The target is a probable nicotinate-nucleotide adenylyltransferase from Chloroflexota.

Target sequence: MRVGIFGGTFDPVHYGHLKIASLGLRALSLSEVLFVPARNPWMKKNQKISPLGNRKKMLSLALQGFSVFRLYDEPVTSTGESYSIDLVDHIRKQKQFGKAELFLFIGEDHLKTLLCWKDAQKLFSRITLVCFSRQTKDTKPPGLSSINGPNIDVPNANVIEVSVRPIYISGSSIRKAVQQSEPVSFFLTPAVEEYIHIQKLYKN

Starting minibinder: MKIEELLKEAKEILEEAKEMMEEYEDEKDNKEFLDAVDEVLDKLLKAGFKYWQYAIKNKDDEDIETALGAFDEFAPFRRFIQ

Co-folded model of the target and the binder:
Amino acid sequence: MRVGIFGGTFDPVHYGHLKIASLGLRALSLSEVLFVPARNPWMKKNQKISPLGNRKKMLSLALQGFSVFRLYDEPVTSTGESYSIDLVDHIRKQKQFGKAELFLFIGEDHLKTLLCWKDAQKLFSRITLVCFSRQTKDTKPPGLSSINGPNIDVPNANVIEVSVRPIYISGSSIRKAVQQSEPVSFFLTPAVEEYIHIQKLYKN
Amino acid sequence: MKIEELLKEAKEILEEAKEMMEEYEDEKDNKEFLDAVDEVLDKLLKAGFKYWQYAIKNKDDEDIETALGAFDEFAPFRRFIQ
Repeated sequence: MRVGIFGGTFDPVHYGHLKIASLGLRALSLSEVLFVPARNPWMKKNQKISPLGNRKKMLSLALQGFSVFRLYDEPVTSTGESYSIDLVDHIRKQKQFGKAELFLFIGEDHLKTLLCWKDAQKLFSRITLVCFSRQTKDTKPPGLSSINGPNIDVPNANVIEVSVRPIYISGSSIRKAVQQSEPVSFFLTPAVEEYIHIQKLYKN
Repeated sequence: MKIEELLKEAKEILEEAKEMMEEYEDEKDNKEFLDAVDEVLDKLLKAGFKYWQYAIKNKDDEDIETALGAFDEFAPFRRFIQ
């Protein structure tokens, strides 16, 4: 059983996220992908983040009809902090995942900080890292990338690089478009777009 | 519906939308035209999204690539409607 772990803010979840999960599912022959909305996104302290409940609801709506994409709740820690090692340990304790191969999805921007993550070397021994990198024109074919990722040197970690055609969709662009009453149908599933309108998200 | 039929339907809808956009590029402020374009795009999104779900359920590499490729072709229409 091969399981992808896709952490993110998902504010909102969009077609770009579904595309990444689909690429991972194909490239790594995954059984399923767990979407894990961050409780405390540490990277953007000054940015207003929608309540976790709204982000979870939008995920549930977006994942309808994708039986192999599932919402997974990030564990609550005693400090309230969100760490990948604690998430991986929590997943591993579930009976269905006890013997699963775990694949942690990361972006290229995480590579420089990986060694600073909590218990990084322990984490690396328990999972395979999957780096979704922007397709470069002449170094790699579109789609499935090299399994042997020599461009990414993370000590004592198994790292797989997956090349991705440019994704022009971002949560910030969607939030700005909604605030300005601009169309977002090409970026969001219909159910997520409806939820945003009914709940009046991103208007201020 | 068979996968080949879903794919054919999505491609036909996509080609229809492209022809409409090219034929009516000078009518961007025409409400009746914009409503017609919106209707075609809604059909395209629904058919394409159903195909995407089907491709993921069956874990077929070619179908997944086709579904994602079709979604990437939506980018030209974004400029027309906003």

All structures and binding outcomes here are computed predictions, and none has been measured in an experiment.

What does F49->W/R78->Y do to the binder? F49, on its second helix, lies against target Y15, F66 and T189, while R78, on the third, rests on target F186 and F187. The modelled interface deteriorates, and the candidate cannot be placed reliably. Both swaps bring in bulky rings that may not fit, though either could be responsible. The starting design remains the parent sequence.

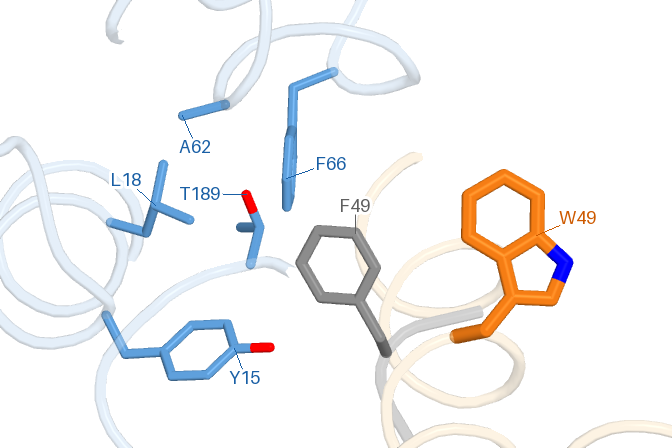
F49->W laid onto the parent's pose, with the old side chain in gray, the new one in orange, and target residues including Y15, F66 and T189 in blue. These views use one predicted model apiece and draw its polar contacts as dashes; only those that persist from model to model count as bonds in the text.

How does Q53->K/E65->L/A75->E fare? Binder Q53 hydrogen-bonds to the backbone of target Q64 and touches target G65 and F66. Binder E65 forms a salt bridge with target R26, and binder A75 meets target Y168. The modelled interface deteriorates, leaving no dependable pose, so the swaps are dropped. Leucine cannot form a salt bridge, and the other swaps put charges where neutral residues met the target; any of these could contribute.

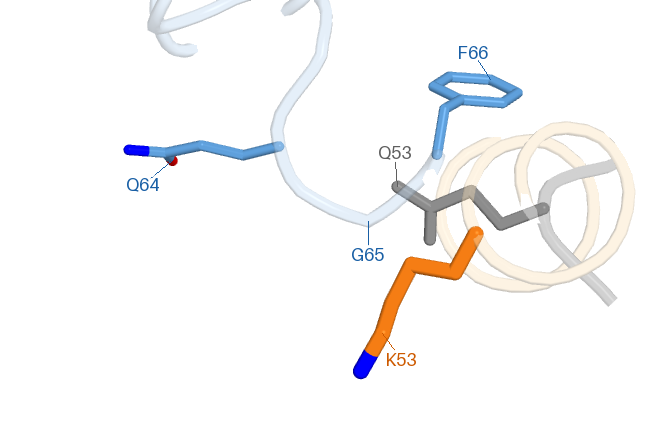
Q53->K laid onto the parent's pose, beside target Q64, G65 and F66.

What about F74->A, which removes a ring from the binder's third helix that has no lasting contact with the target? The modelled interface improves, and this becomes the parent sequence. The alanine makes no consistent contact either, so contacts do not explain the gain. Perhaps a small side chain lets the helix settle more comfortably.

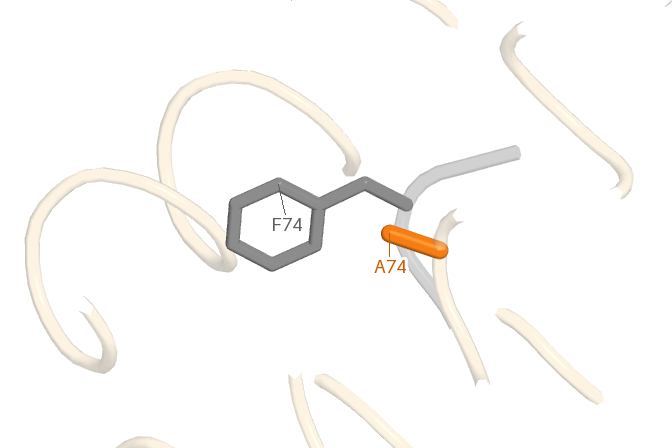
F74->A, with no target residue near enough to be drawn.

What follows from K46->H/Q53->E? Binder K46 has no regular partner on the target, while binder Q53 still bonds to the backbone of target Q64, beside target G65 and F66. The modelled interface deteriorates sharply, with no trustworthy placement, and the parent sequence stays. Glutamate lacks glutamine's hydrogen-bond donor and would be repelled by backbone carbonyls, which makes it a suspect, although this pair cannot separate the two swaps.

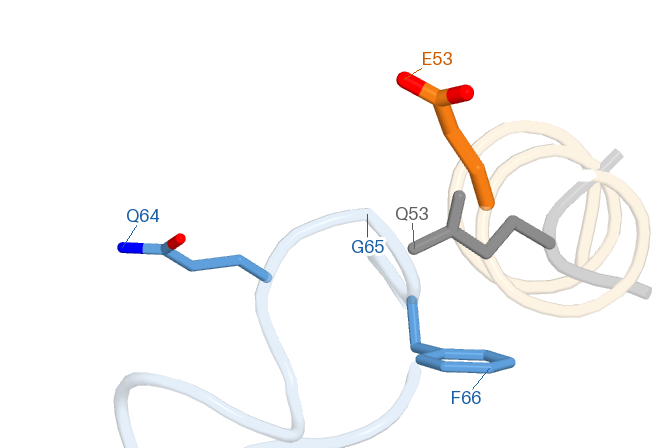
Q53->E laid onto the parent's pose, near target Q64, G65 and F66.

How does the binder respond to D72->E/R79->Q? Its D72 forms a salt bridge with target K19, and its R79 has no persistent contact. Here the modelled interface deteriorates and the pose becomes uncertain, so neither swap is kept. A longer acid may misalign the salt bridge, or the loss of arginine's charge may matter.

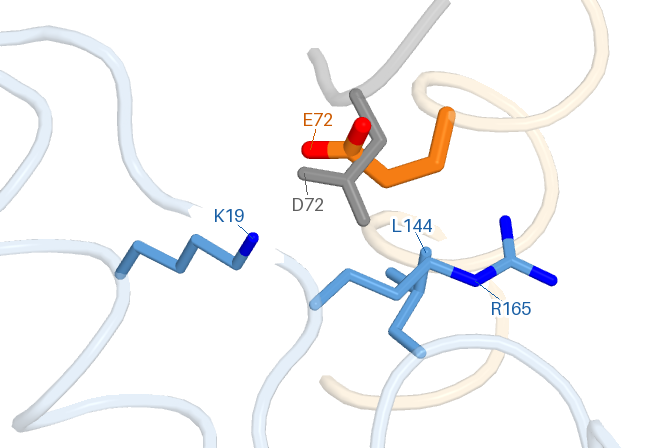
D72->E laid onto the parent's pose, with target K19, L144 and R165.

Where does D26->K/L34->M/I64->L lead? Of these binder residues, only I64 consistently touches the target, at R26. The modelled interface improves, and all three swaps are carried forward. Binder L64 reaches target S22 as well as R26, while the other two positions stay out of contact. Target R26 also gains a salt bridge from binder D61 and a backbone hydrogen bond from binder K59, though a few contacts elsewhere lapse, including K59's bond to target S31. Closer engagement of that arginine is a plausible reason, but no single swap can be credited.

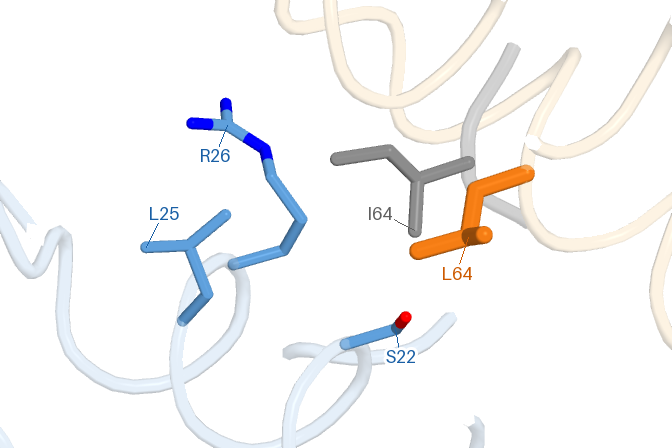
I64->L beside target S22, L25 and R26.

What comes of A70->T/Q82->H, at two binder positions with no stable contact with the target? The modelled interface improves, giving a new parent sequence. Neither new residue engages the target, and binder A74 loses a contact with target F186 that it made in the parent, so the contacts leave this gain unexplained.

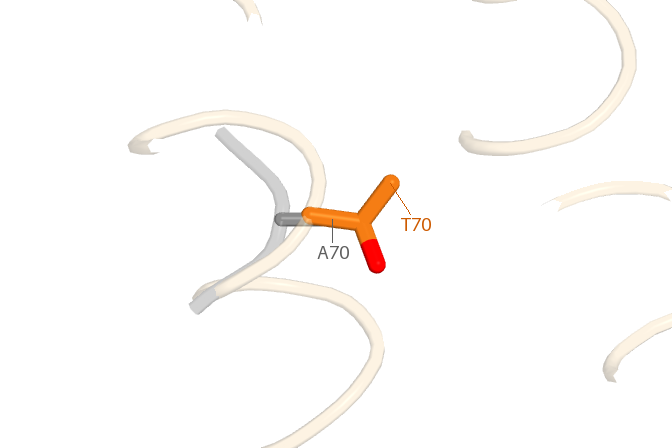
A70->T, with no target residue close enough to show.

What happens with L45->A/I56->V/L68->W? Binder L45 sits against target S185 and F186, binder I56 against target S22, L25 and F66, and binder L68 against target K19 and L23. The modelled interface deteriorates badly, no convincing pose emerges, and the candidate is set aside. Two hydrophobic side chains shrink while another grows, so either lost packing or crowding could be the cause.

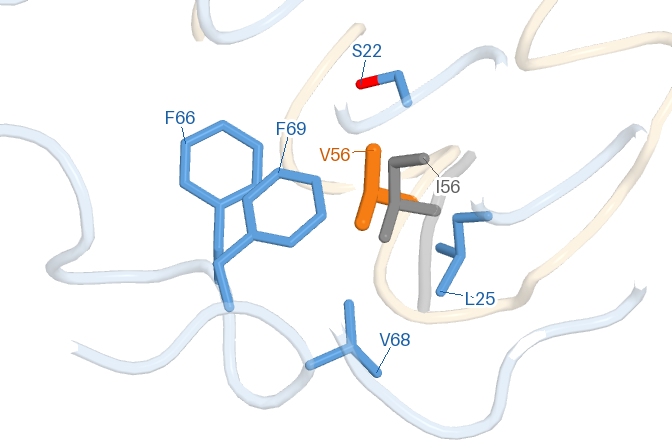
I56->V, with target S22, L25, F66, V68 and F69.

And W52->A/Q53->E? Binder W52 nestles among target Y15, L18, K19 and F66 and hydrogen-bonds to target S22, while its neighbour Q53 meets target Q64, G65 and F66. A large deterioration of the modelled interface follows, without a reliable pose, and the parent sequence stands. Alanine can replace neither the indole's broad surface nor its hydrogen bond, but Q53->E is already under suspicion and may contribute.

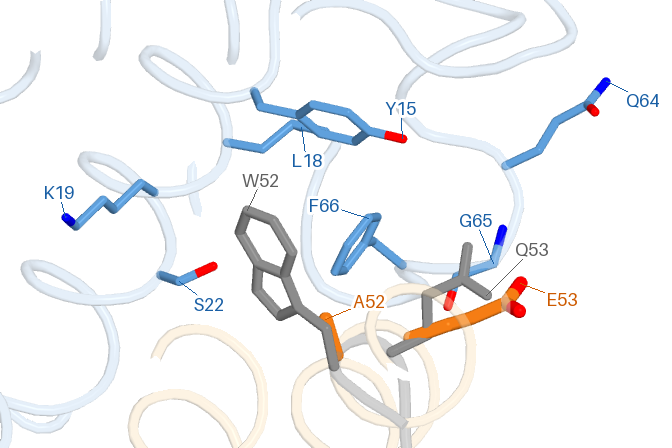
W52->A/Q53->E laid onto the parent's pose, among target Y15, L18, K19, S22 and F66.

How does L45->A/L68->W/R78->E turn out? Binder L45 and R78 both touch target F186, with target S185 and F187 as their respective other partners, and binder L68 touches target K19 and L23. The modelled interface deteriorates severely, the placement is unreliable, and nothing is kept. Stripping hydrophobic cover from target F186 is a possible reason, but L45->A and L68->W have so far appeared only together.

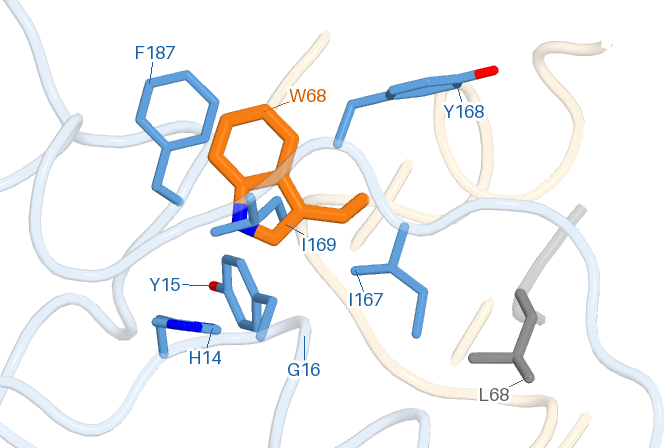
L68->W laid onto the parent's pose, with target residues including Y15, Y168, I169 and F187.

What is the effect of W52->A/E65->D/R78->E? Binder W52 fills the site between target Y15, L18, K19, S22 and F66. Binder E65 now lies against target G143 and L144, and binder R78 against target F186 and F187. The modelled interface deteriorates steeply, with no credible pose, so the parent sequence is unchanged. Both candidates lacking W52 have now lost heavily with different companion swaps, which suggests that the tryptophan is an anchor.

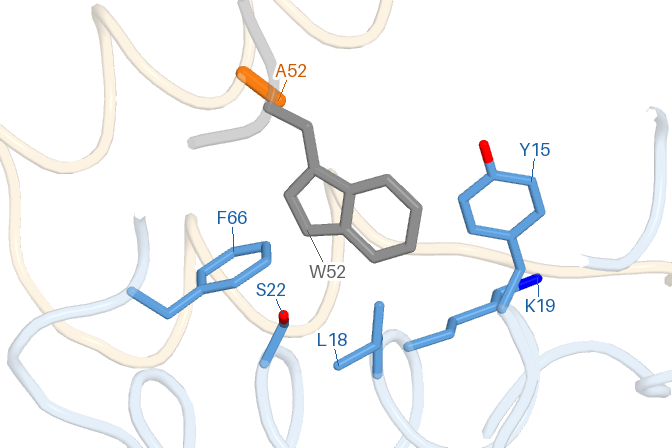
W52->A laid onto the parent's pose, facing target Y15, L18, K19, S22 and F66.

What does I56->V/R78->E give? Binder I56 spans target S22, L25 and F66, and binder R78 lies along target F186 and F187. The modelled interface deteriorates and the pair is discarded, though the candidate still has a defined pose. Binder V56 keeps only target F66, probably because valine is too short to reach the rest. Binder E78 still touches both phenylalanines, but an acid is generally a poorer partner for ring faces than arginine. Elsewhere, binder F77 picks up target F186 and binder D61 loses its packing against target R26.

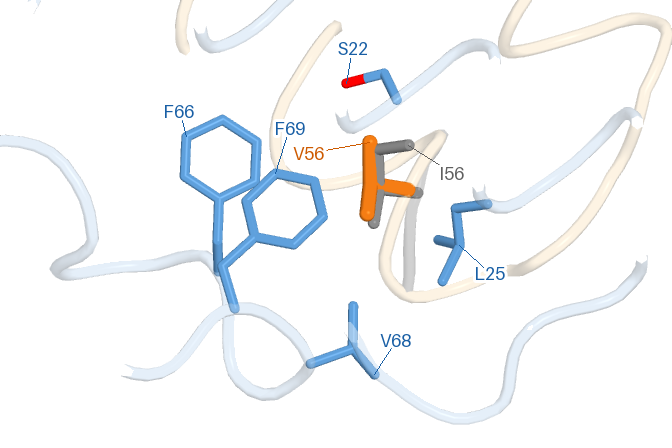
I56->V near target S22, L25 and F66.

How about K46->H/K59->G/F71->L? Binder K46 has no regular contact, binder K59 sits in a loop where it leans on target R26 and bonds to it through the backbone, and binder F71 touches target Y15. The modelled interface improves, and the candidate becomes the parent sequence.

Binder H46 now meets target P190, binder G59 keeps the backbone bond, and binder L71 touches target Y15 and F186. The second helix also changes its contacts: its L44 gains target F186, its L45 trades target S185 for P190, and its F49 leaves target Y15 and L18 for L188. This wider hydrophobic contact may explain the gain, as may removing a positive charge beside target R26, but no swap is isolated.

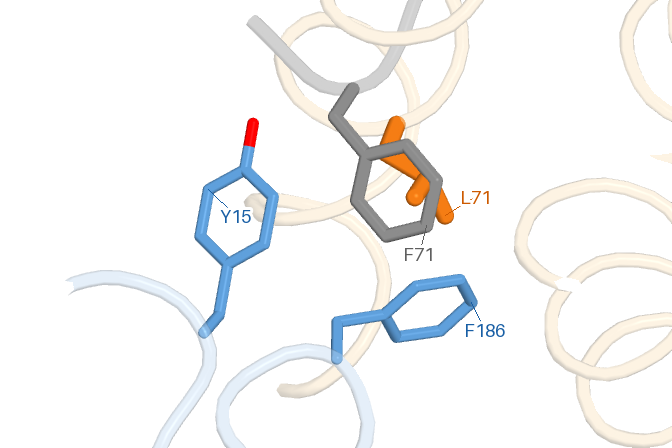
F71->L between target Y15 and F186.

What results from Q53->R/D61->G/R78->L? Binder Q53 lies against target G65 and F66, binder D61 forms a salt bridge with target R26 and touches target L144, and binder R78 contacts target F187. The modelled interface deteriorates greatly and cannot be positioned with confidence, so the swaps are abandoned. Glycine gives up the salt bridge and may loosen the third helix, though the other swaps could matter as much.

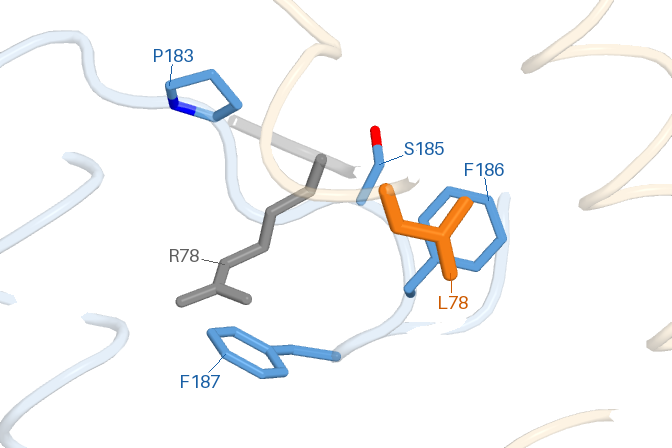
R78->L laid onto the parent's pose, by target P183, S185, F186 and F187.

What does Q53->E do on its own, at the binder position resting on target G65 and F66? The modelled interface deteriorates markedly, and the parent sequence keeps its glutamine. Binder E53 touches the same residues, but binder F49 loses target F66 and binder I81 loses target P183. With nearly the same shape, glutamate probably suffers from carrying an unpaired charge against this loop. That fits the losses with lysine and arginine here, although those came with other swaps.

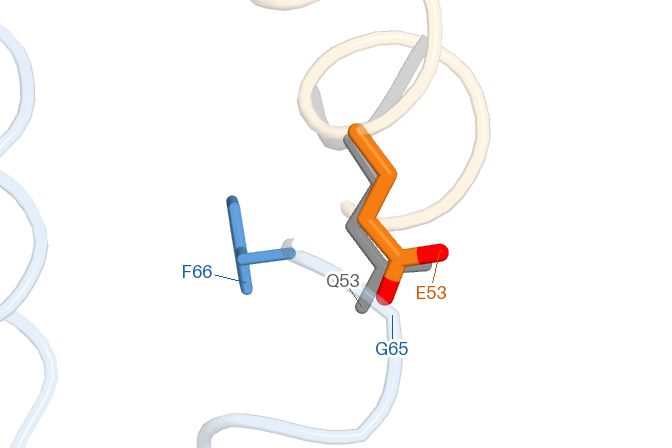
Q53->E against target G65 and F66.

What is the outcome of L68->W/R79->K? Binder L68 touches target K19 and has a backbone hydrogen bond to target Y15, while binder R79 has no sustained contact. The modelled interface improves, and both swaps join the parent sequence.

Binder W68 keeps those contacts and extends to target S22, L23 and L144, whereas binder K79 only grazes target P183. Binder E65 gains a salt bridge with target R165, and binder R78 reaches target P183 and S185. In exchange, binder F49 and I56 lose target F66, and binder D72 loses its bridge to target K19. The indole plausibly fills room that leucine left empty, though it is not tested alone. The earlier losses involving it may therefore reflect L45->A, the other swaps or the different parent.

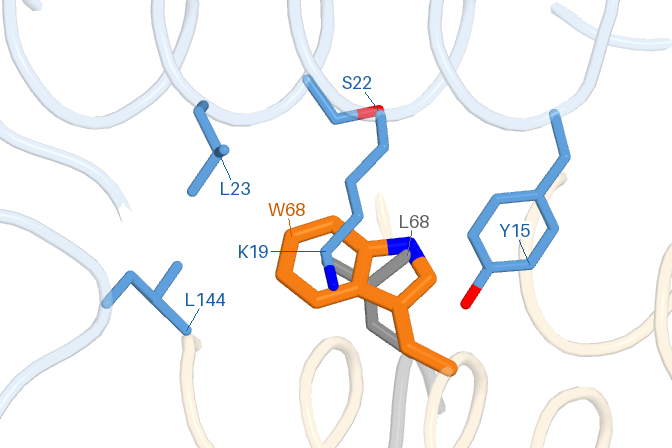
L68->W among target Y15, K19, S22, L23 and L144.

How does F49->T/L71->M/A74->G compare? Binder F49 covers target L188 and T189, binder L71 meets target Y15, and binder A74 is back against target F186. The modelled interface deteriorates heavily, leaving the pose in doubt, and the candidate is rejected. Threonine offers far less hydrophobic surface than phenylalanine, and glycine tends to weaken helices, so there is more than one likely cause.

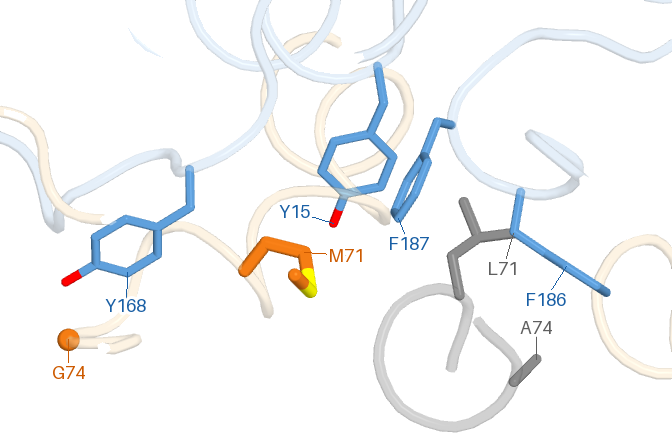
L71->M/A74->G laid onto the parent's pose, with target Y15, Y168, F186 and F187.

What becomes of D61->E/I81->M? Binder D61 pairs with target R26 and touches target L144, and binder I81 just brushes target S185. The modelled interface deteriorates substantially, with no reliable pose, and the parent sequence is retained. Since glycine at binder position 61 also accompanied a large loss, the salt bridge may need aspartate's particular reach, though I81->M cannot be excluded.

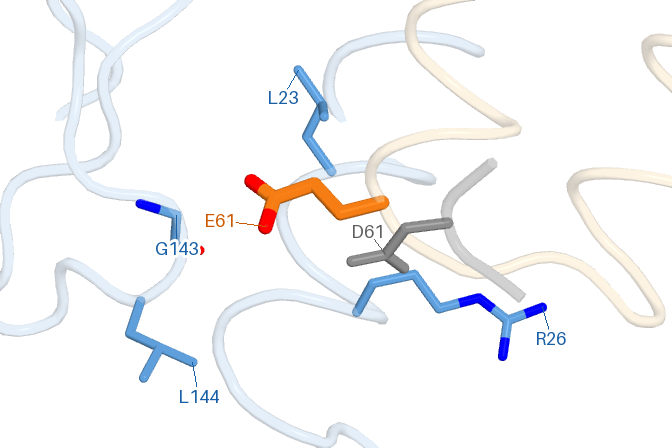
D61->E with target L23, R26, G143 and L144.

The best design overall is the candidate that introduced L68->W/R79->K. Its modelled interface is confidently placed and far better than that of the start, from which it differs by D26->K/L34->M/K46->H/K59->G/I64->L/L68->W/A70->T/F71->L/F74->A/R79->K/Q82->H.

Final sequence: MKIEELLKEAKEILEEAKEMMEEYEKEKDNKEFMDAVDEVLDKLLHAGFKYWQYAIKNGDDEDLETAWGTLDEAAPFRKFIH

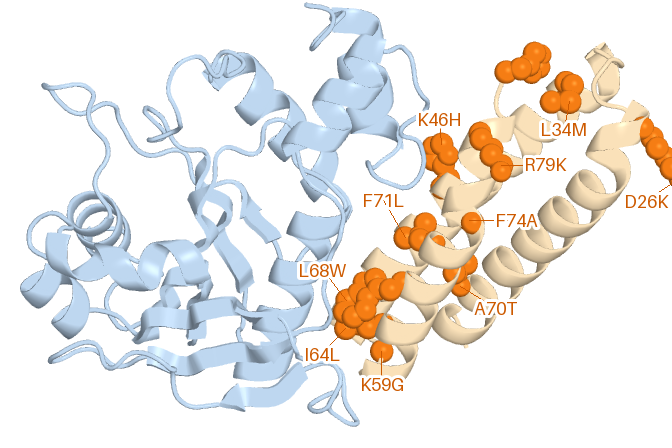
The whole final complex, with the target in pale blue, the binder in pale orange and side chains that differ from the start as orange spheres.

What does this target want from a binder? The predictions favor large aromatic side chains against the target helix running from Y15 to R26: binder W52, which also hydrogen-bonds to target S22, and binder W68, which reaches target L23 and L144. Around them they favor aliphatic residues at binder I56, L64 and L71. Target R26 is met by a short acid at binder D61 and by backbone hydrogen bonds from binder A55, I56 and G59, while binder E65 pairs with target R165. The target stretch from P183 to P190 takes hydrophobic cover from binder L44, L45 and F49, flanked by binder H46 and R78.

The clearest single-swap lessons are that the predictions prefer alanine to phenylalanine at binder position 74, and neutral glutamine to glutamate at binder position 53. More tentatively, because these swaps came in groups, they disfavor a positive charge at binder position 53, shrinking binder L45, F49, W52 or I56, and replacing binder D61 or R78.